# A minibinder against a bacterial Rieske domain-containing protein

## The starting design

The starting design was an 81-residue minibinder, modelled with its first two strands paired against the backbone of a bacterial Rieske domain-containing protein. Every structure and binding outcome here came from computation rather than from experiment.

Target sequence, possibly one domain of a larger protein: MKLLTEDATLVCAHELGLVGIVPTQSFVTVNGRRVLVETNPEQRPIVGCPNAGPAIKPCTSTLAVKHGYSSWIKIGGKRVCLDSVTGLTDGTPPGTVLYKVRQPGQLFVEER

Starting binder: RQLFLRFDESERREARKNGRGGPLFSPQYDSPAKVRRFIERVRRNGIRVVERPGPNRVTVEVVDDRQLNAFWEALAAVEAQ

Folding the sequences together gives this model.
Amino acid sequence: MKLLTEDATLVCAHELGLVGIVPTQSFVTVNGRRVLVETNPEQRPIVGCPNAGPAIKPCTSTLAVKHGYSSWIKIGGKRVCLDSVTGLTDGTPPGTVLYKVRQPGQLFVEER
Amino acid sequence: RQLFLRFDESERREARKNGRGGPLFSPQYDSPAKVRRFIERVRRNGIRVVERPGPNRVTVEVVDDRQLNAFWEALAAVEAQ
Repeated sequence: MKLLTEDATLVCAHELGLVGIVPTQSFVTVNGRRVLVETNPEQRPIVGCPNAGPAIKPCTSTLAVKHGYSSWIKIGGKRVCLDSVTGLTDGTPPGTVLYKVRQPGQLFVEER
Repeated sequence: RQLFLRFDESERREARKNGRGGPLFSPQYDSPAKVRRFIERVRRNGIRVVERPGPNRVTVEVVDDRQLNAFWEALAAVEAQ
């Protein structure tokens, strides 16, 4: 599992909704890119989800991370995000639509 | 758990052109004393200090798996203090 940096791509399960990431720590960078930590993927806007129609709400926001915070790598007391990050979106059907990491933003650091 | 450093051939070739063997990591601390303790820990593991951008920040080069794990262990140890 690879660490996420600020240029990571996270998407809804429909693949076209892009999660807007804003990194919250500037203390540790990898080749000049800030490492993502706990809560960076949560409560973020999703733009471009095509899953829309009568009674169908597209993914517009990420909810809490269900998995993918490192259990042992932390920066400033916050767990680092891994490319296994996933959680629910607010899209239809409620409680079923996940978001996931498409690209981690860096390929150098892998946790196993 | 363990950390692994991954470099493809293109990345290694580019790094060698700049006199590097791996990616750079730039931790920042809230005091110069923490930076000194971090430097002491990483130097014991052969990690090269590339730059001191300021009194509270240091840039180091990590070239293999051993150094990568030592880097994160040093980061965690200094933060626990």

Binder strand 1 and the following loop ran along the target's C-terminal end, with backbone hydrogen bonds from Q2, F4 and R6 to target R112, E110 and F108, respectively. On strand 2, L24, S26 and Q28 paired likewise with target N31, T29 and F27, while F25 rested on target V30 and V109. R57 reached from strand 3 to the backbone of target S26. Helix 3 laid L68, W72 and L75 over a hydrophobic surface formed by target L3, V28, I75 and V109.

Each step made script-chosen replacements in the baseline, meaning the best design up to that point. Residues belong to the binder unless marked as the target's.

## The paired strands and their loops

Step 1 introduced P23Q and F25S, which the computational screen predicted to weaken binding. Loop residue P23 had rested on target F108, and F25 on target V30 and V109. The variant had no reliable pose. Polar side chains probably suited this greasy patch poorly, though neither replacement could be blamed alone.

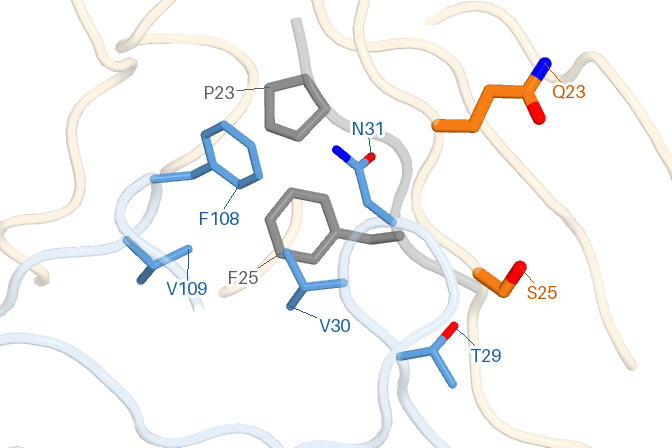
P23Q and F25S laid onto the earlier pose near target V30, F108 and V109, with old side chains gray, new ones orange and target residues blue. The close-ups each come from a single predicted structure, whose polar contacts are dashed; the description keeps to bonds found in a majority of the models.

Step 2 combined F4S and R6E, which, per the model, probably left recognition of the target intact. The pose shifted, however. F4 had lain against target R112, and R6 had formed a salt bridge with target E110. Both positions lost their backbone pairing, and E6 now leaned on target K74, which S4 grazed. New contacts may have compensated: R20 bonded to the backbone of target R112, F25 met target I73, and F71 met target V109. The baseline was kept.

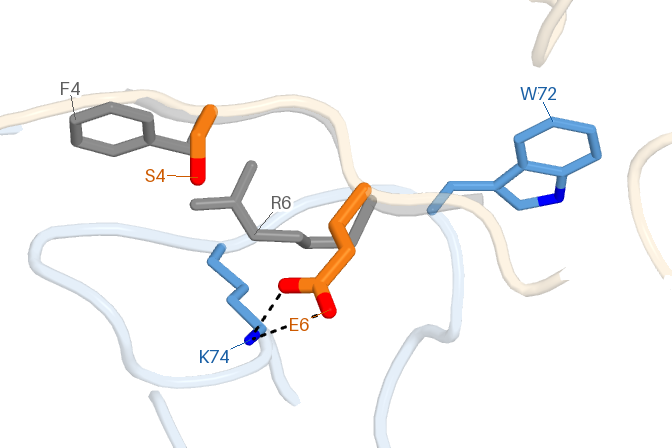
F4S and R6E near target W72 and K74, with the old binder laid onto the new pose.

In step 3, under the loop replacements D8L and G54S, interaction with the target was predicted to be favoured. D8 had made no lasting contact, whereas L8 settled against target L107, and R6 gained packing against target E110. Position 54 had no stable contact before or after. The leucine pairing was a plausible cause, although D8L was not tested alone. Both replacements entered the baseline.

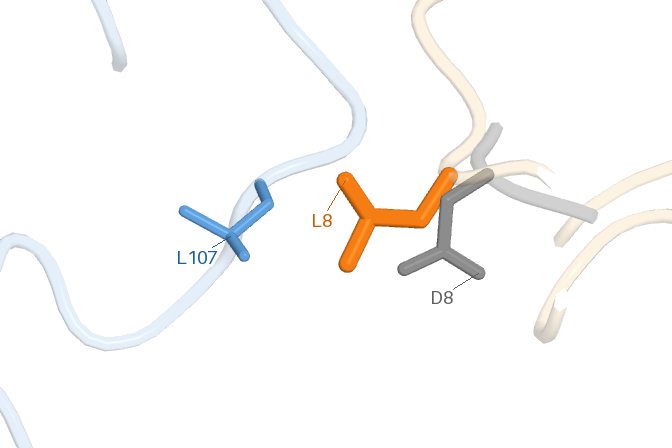
D8L beside target L107.

## Helix 3 and the strands

Step 4 tried L75K in helix 3, which ranked below the baseline for predicted binding and was dropped. Lysine kept leucine's contact with target V28 and added a hydrogen bond to the backbone of target K74, but binder W72 lost its packing against target L3. The new bond probably did not repay the cost of bringing a charge onto a hydrophobic surface.

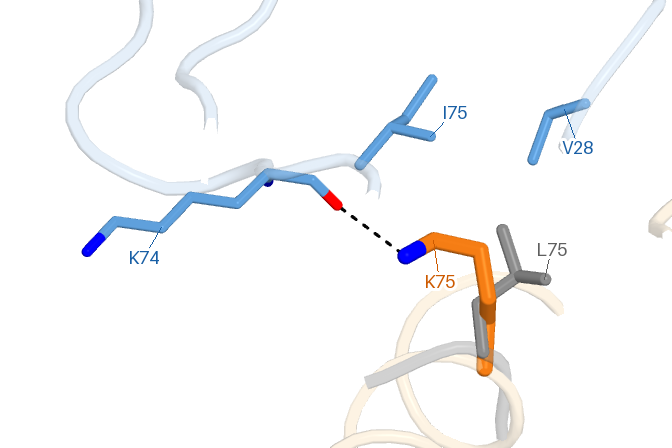
L75K beside target V28, K74 and I75.

Step 5 paired R57F with E79Q, and the screen predicted much weaker binding. R57 had hydrogen-bonded to the backbone of target S26, and E79, on helix 3, to that of target G76. The variant could not be placed with confidence and was set aside. A phenylalanine side chain cannot donate arginine's hydrogen bond, which may explain part of the loss.

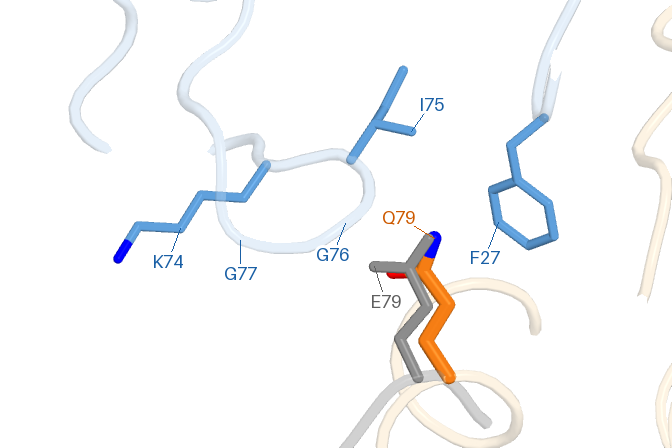
E79Q near target K74, I75 and G76.

Step 6 made L3V and R57L, which, according to the model, probably impaired recognition severely. Binder L3 had nestled against target W72, I73 and E111. No dependable pose emerged, but valine has a shorter reach, and leucine lacks the polar tip with which R57 held the backbone of target S26. Either could have mattered, and neither was kept.

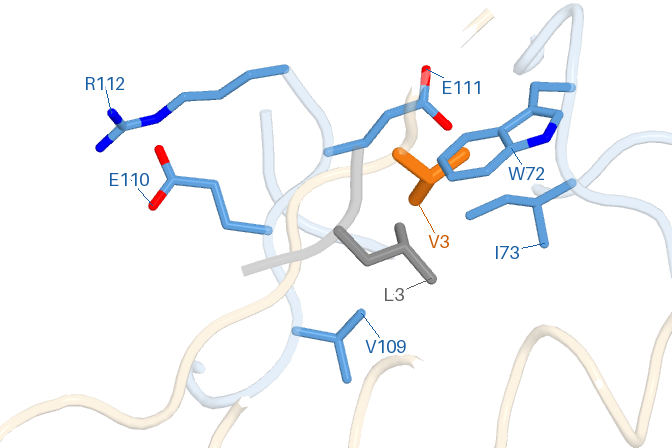
L3V laid onto the earlier pose near target W72, I73 and E111.

With P27D on strand 2 in step 7, the modelled interaction was favoured, and the variant became the baseline. Aspartate, like proline, only brushed target F27 and V28. Elsewhere, R57 gained a hydrogen bond to the backbone of target F27, while R6 lost its packing against target E110. The benefit may have been indirect: proline fits poorly in most strands, and aspartate might also have helped orient R57.

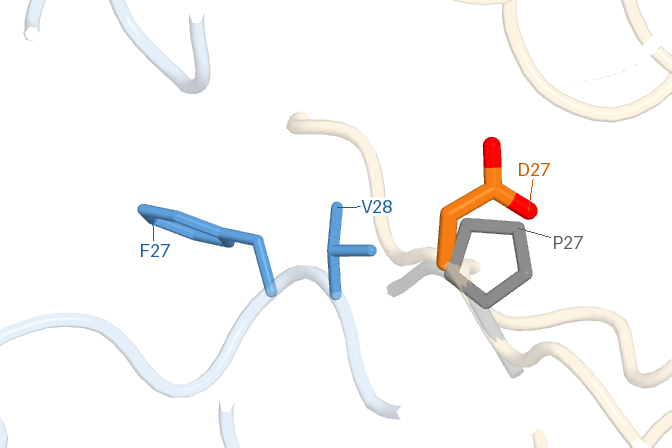
P27D beside target F27 and V28.

## The helices and strand 2

Step 8 placed E11Y in helix 1. Benchmarked against the baseline, it ranked far lower for predicted binding and was discarded. E11 had lain against target L107 and F108, and the variant gave no trustworthy pose. The rigid ring may have fitted badly, but the contacts did not establish a cause.

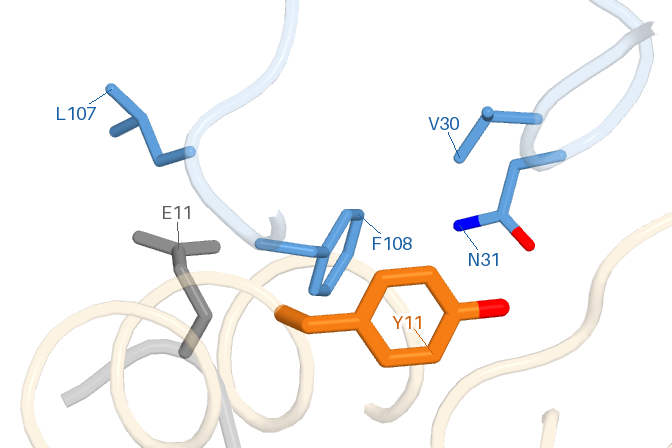
E11Y laid onto the earlier pose near target L107 and F108.

Step 9 brought Q2R and L75F, which the screen predicted to strengthen binding. In this baseline, L75 only skimmed target V28 and K74, whereas F75 packed against target V28 and I75, suggesting that the ring filled the space better. Q2 had by now lost steady contact, and R2 restored the backbone bond to target R112. L8 lost its contact with target L107. Both replacements were carried forward, with their separate contributions unresolved.

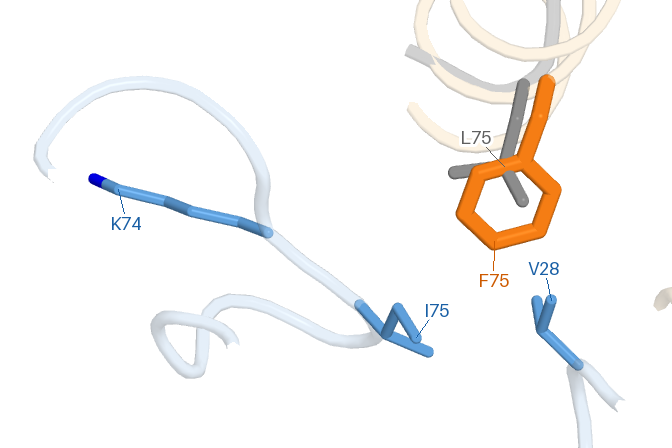
L75F beside target V28, K74 and I75.

Step 10 tested P23V with F25E, and the model indicated that recognition was probably much impaired. The original residues had covered target F108, V30 and V109, and the variant found no convincing placement. Burying a carboxylate against valines would be costly, though losing proline's hold on the loop could also have contributed. The baseline stood.

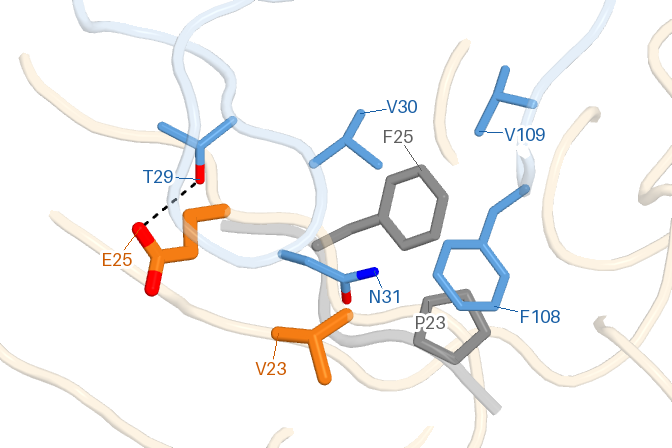
P23V and F25E near target V30, F108 and V109.

Under R57Y and W72I in step 11, interaction was predicted to be strongly disfavoured. R57 had bonded to the backbone of target S26 and F27, while binder W72 had spread across target V28, I73 and I75. The new pose was uncertain. Tyrosine probably could not reproduce arginine's bonding, nor isoleucine the breadth of tryptophan, and the pair was dropped.

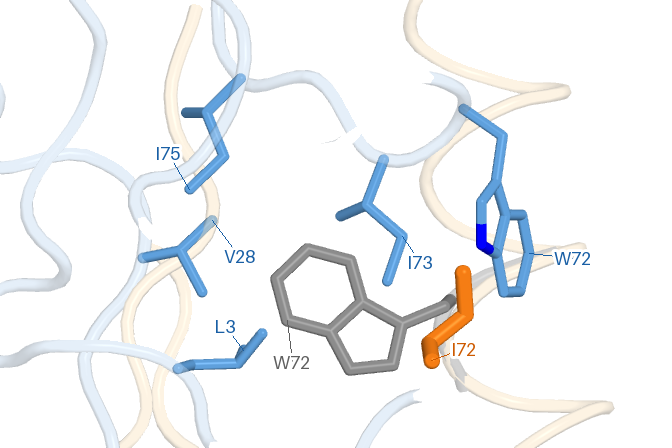
W72I laid onto the earlier pose near target V28, I73 and I75.

Step 12 made L24R on strand 2, which ranked about level with the baseline for predicted binding and was not adopted. Arginine kept the same hydrogen bonds to target N31. These came from the binder's backbone, which probably explains why such a different side chain was tolerated.

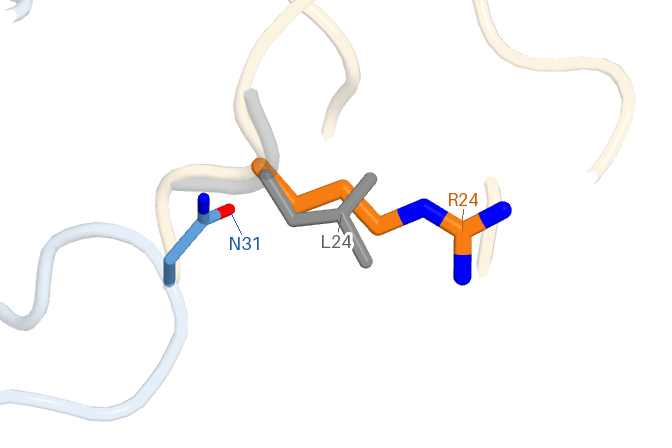
L24R beside target N31.

Step 13 combined E11M and F75I, for which the screen predicted a large loss of binding. E11 by then only grazed target F108, while F75 sat against target V28 and I75. Losing the ring's coverage was a plausible cause, but no reliable pose was obtained and E11M could not be excluded. Neither was retained.

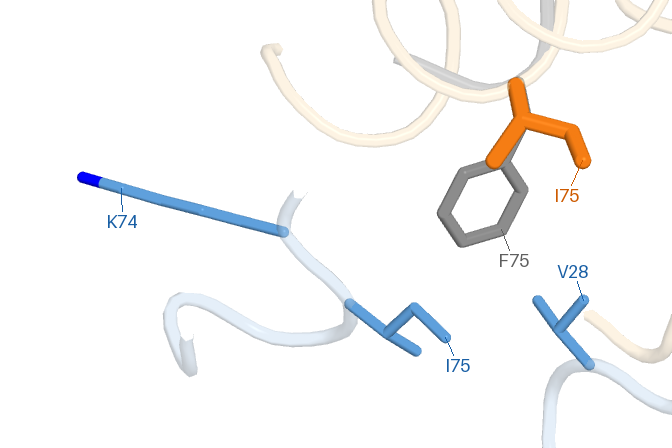
F75I laid onto the earlier pose near target V28, K74 and I75.

## Around target F108 and V28

Step 14 introduced R6F, which, per the model, probably impaired recognition greatly. R6 had paired with the backbone of target F108 and formed a salt bridge with target E110, despite the nearby positive charge of target R112. The binder shifted, and F6 paired with the backbone of target K74 instead. R1, R2 and L3 lost their contacts with target W72, R112 and I73, respectively. Since the R6E variant had also shifted, arginine probably helped hold strand 1 in place. The baseline kept R6.

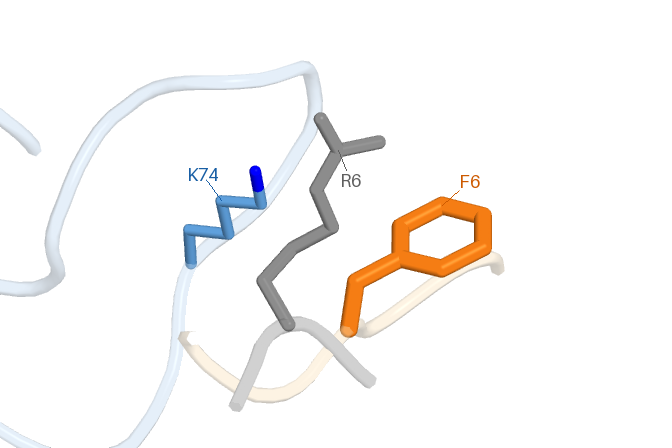
R6F near target K74, with the old binder laid onto the new pose.

With N69E and F75V, both on helix 3, in step 15, the computed interaction was heavily disfavoured. Position 69 lost its faint contact with target W72. V75 only brushed target K74, where F75 had covered target V28 and I75. Valine appeared too short for this surface, although the added charge at 69 may have played a part. Both were discarded.

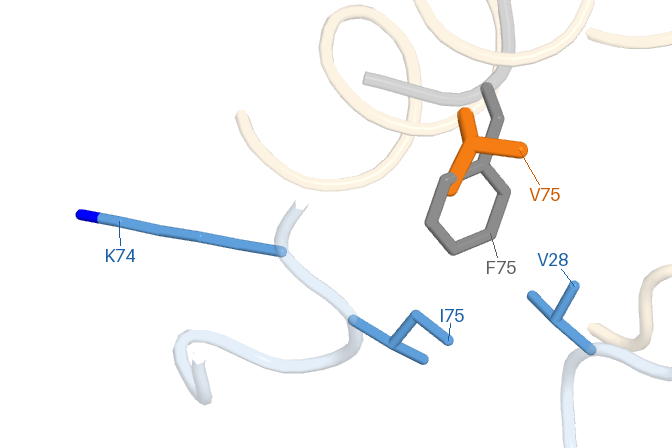
F75V near target V28, K74 and I75.

Step 16 paired E11P with F75D, and the variant ranked far below the baseline for predicted binding. No credible pose showed what became of the light contact with target F108 or the packing against target V28 and I75. Proline could have disrupted helix 1, and aspartate offered a short, charged group to a hydrophobic patch. The baseline was unchanged.

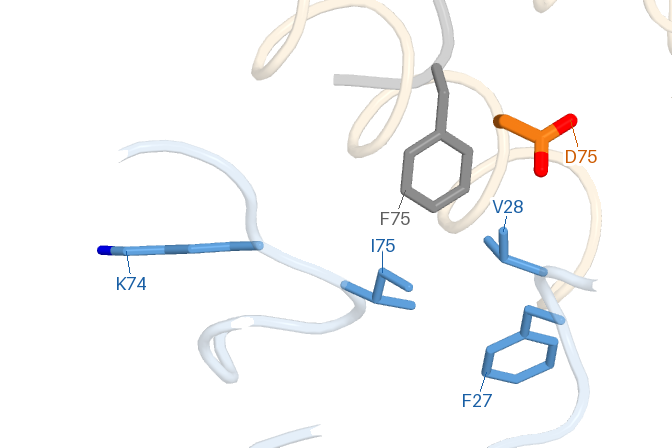
F75D near target V28, K74 and I75.

Step 17 made P23A and S26L, which the screen predicted to weaken binding sharply. P23 had rested on target F108, and binder S26 had paired with the backbone of target T29. The variant could not be positioned reliably and was dropped. Alanine may have loosened the loop, or the bulkier leucine may have crowded the strand pairing.

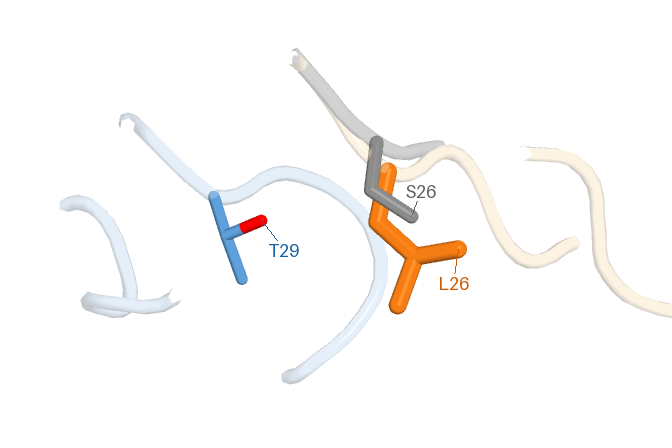
S26L beside target T29.

Step 18 tried P23Y alone, and by the model's estimate it probably impaired recognition severely. Tyrosine kept proline's contact with target F108 and also reached target N31, while L8 regained target L107, so the contacts did not explain the loss. Every variant lacking P23 had fared worse, suggesting that proline's constraint on the loop mattered. The replacement was not kept.

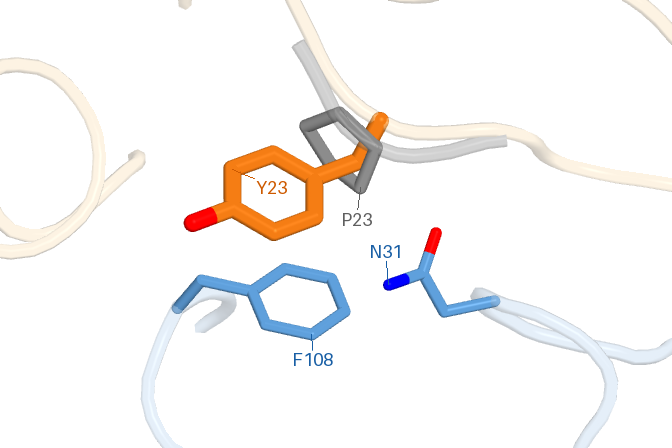
P23Y beside target N31 and F108.

## The whole interface

The best design was the baseline set at step 9, carrying Q2R, D8L, P27D, G54S and L75F. It ranked far above the start for predicted binding, and its interface was modelled with confidence.

Final binder: RRLFLRFLESERREARKNGRGGPLFSDQYDSPAKVRRFIERVRRNGIRVVERPSPNRVTVEVVDDRQLNAFWEAFAAVEAQ

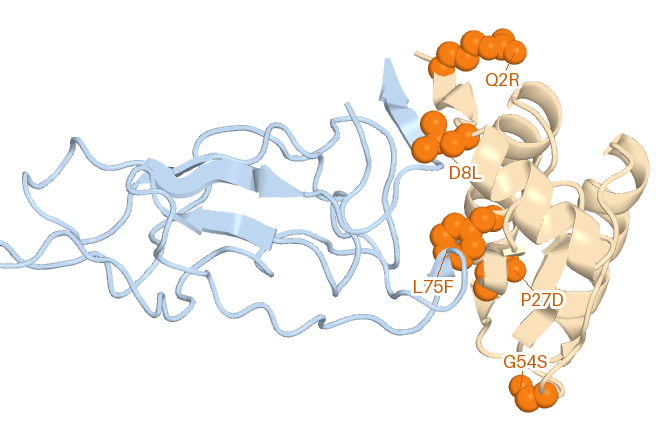
The final complex, with the target pale blue, the binder pale orange and side chains that differ from the start shown as orange spheres.

The predictions favoured a binder that paired its strands with target F108 to R112 and F27 to N31 while covering the adjoining hydrophobic surface. That coverage came from aromatic F25, W72 and F75, with L3 on strand 1, although the evidence for each came mostly from paired replacements. The preferred polar anchors were arginine at 6, facing target E110, and arginine at 57, facing the backbone of target S26 and F27. Single replacements supported proline at 23, aspartate over proline at 27 and glutamate over tyrosine at 11, while position 24 accepted leucine or arginine.

The predictions argued against polar side chains at 25, charged or smaller ones at 75, and giving up P23, E11 or R57. They also gave reason to avoid judging a replacement by added contacts alone, since both L75K and P23Y made new ones and still ranked lower.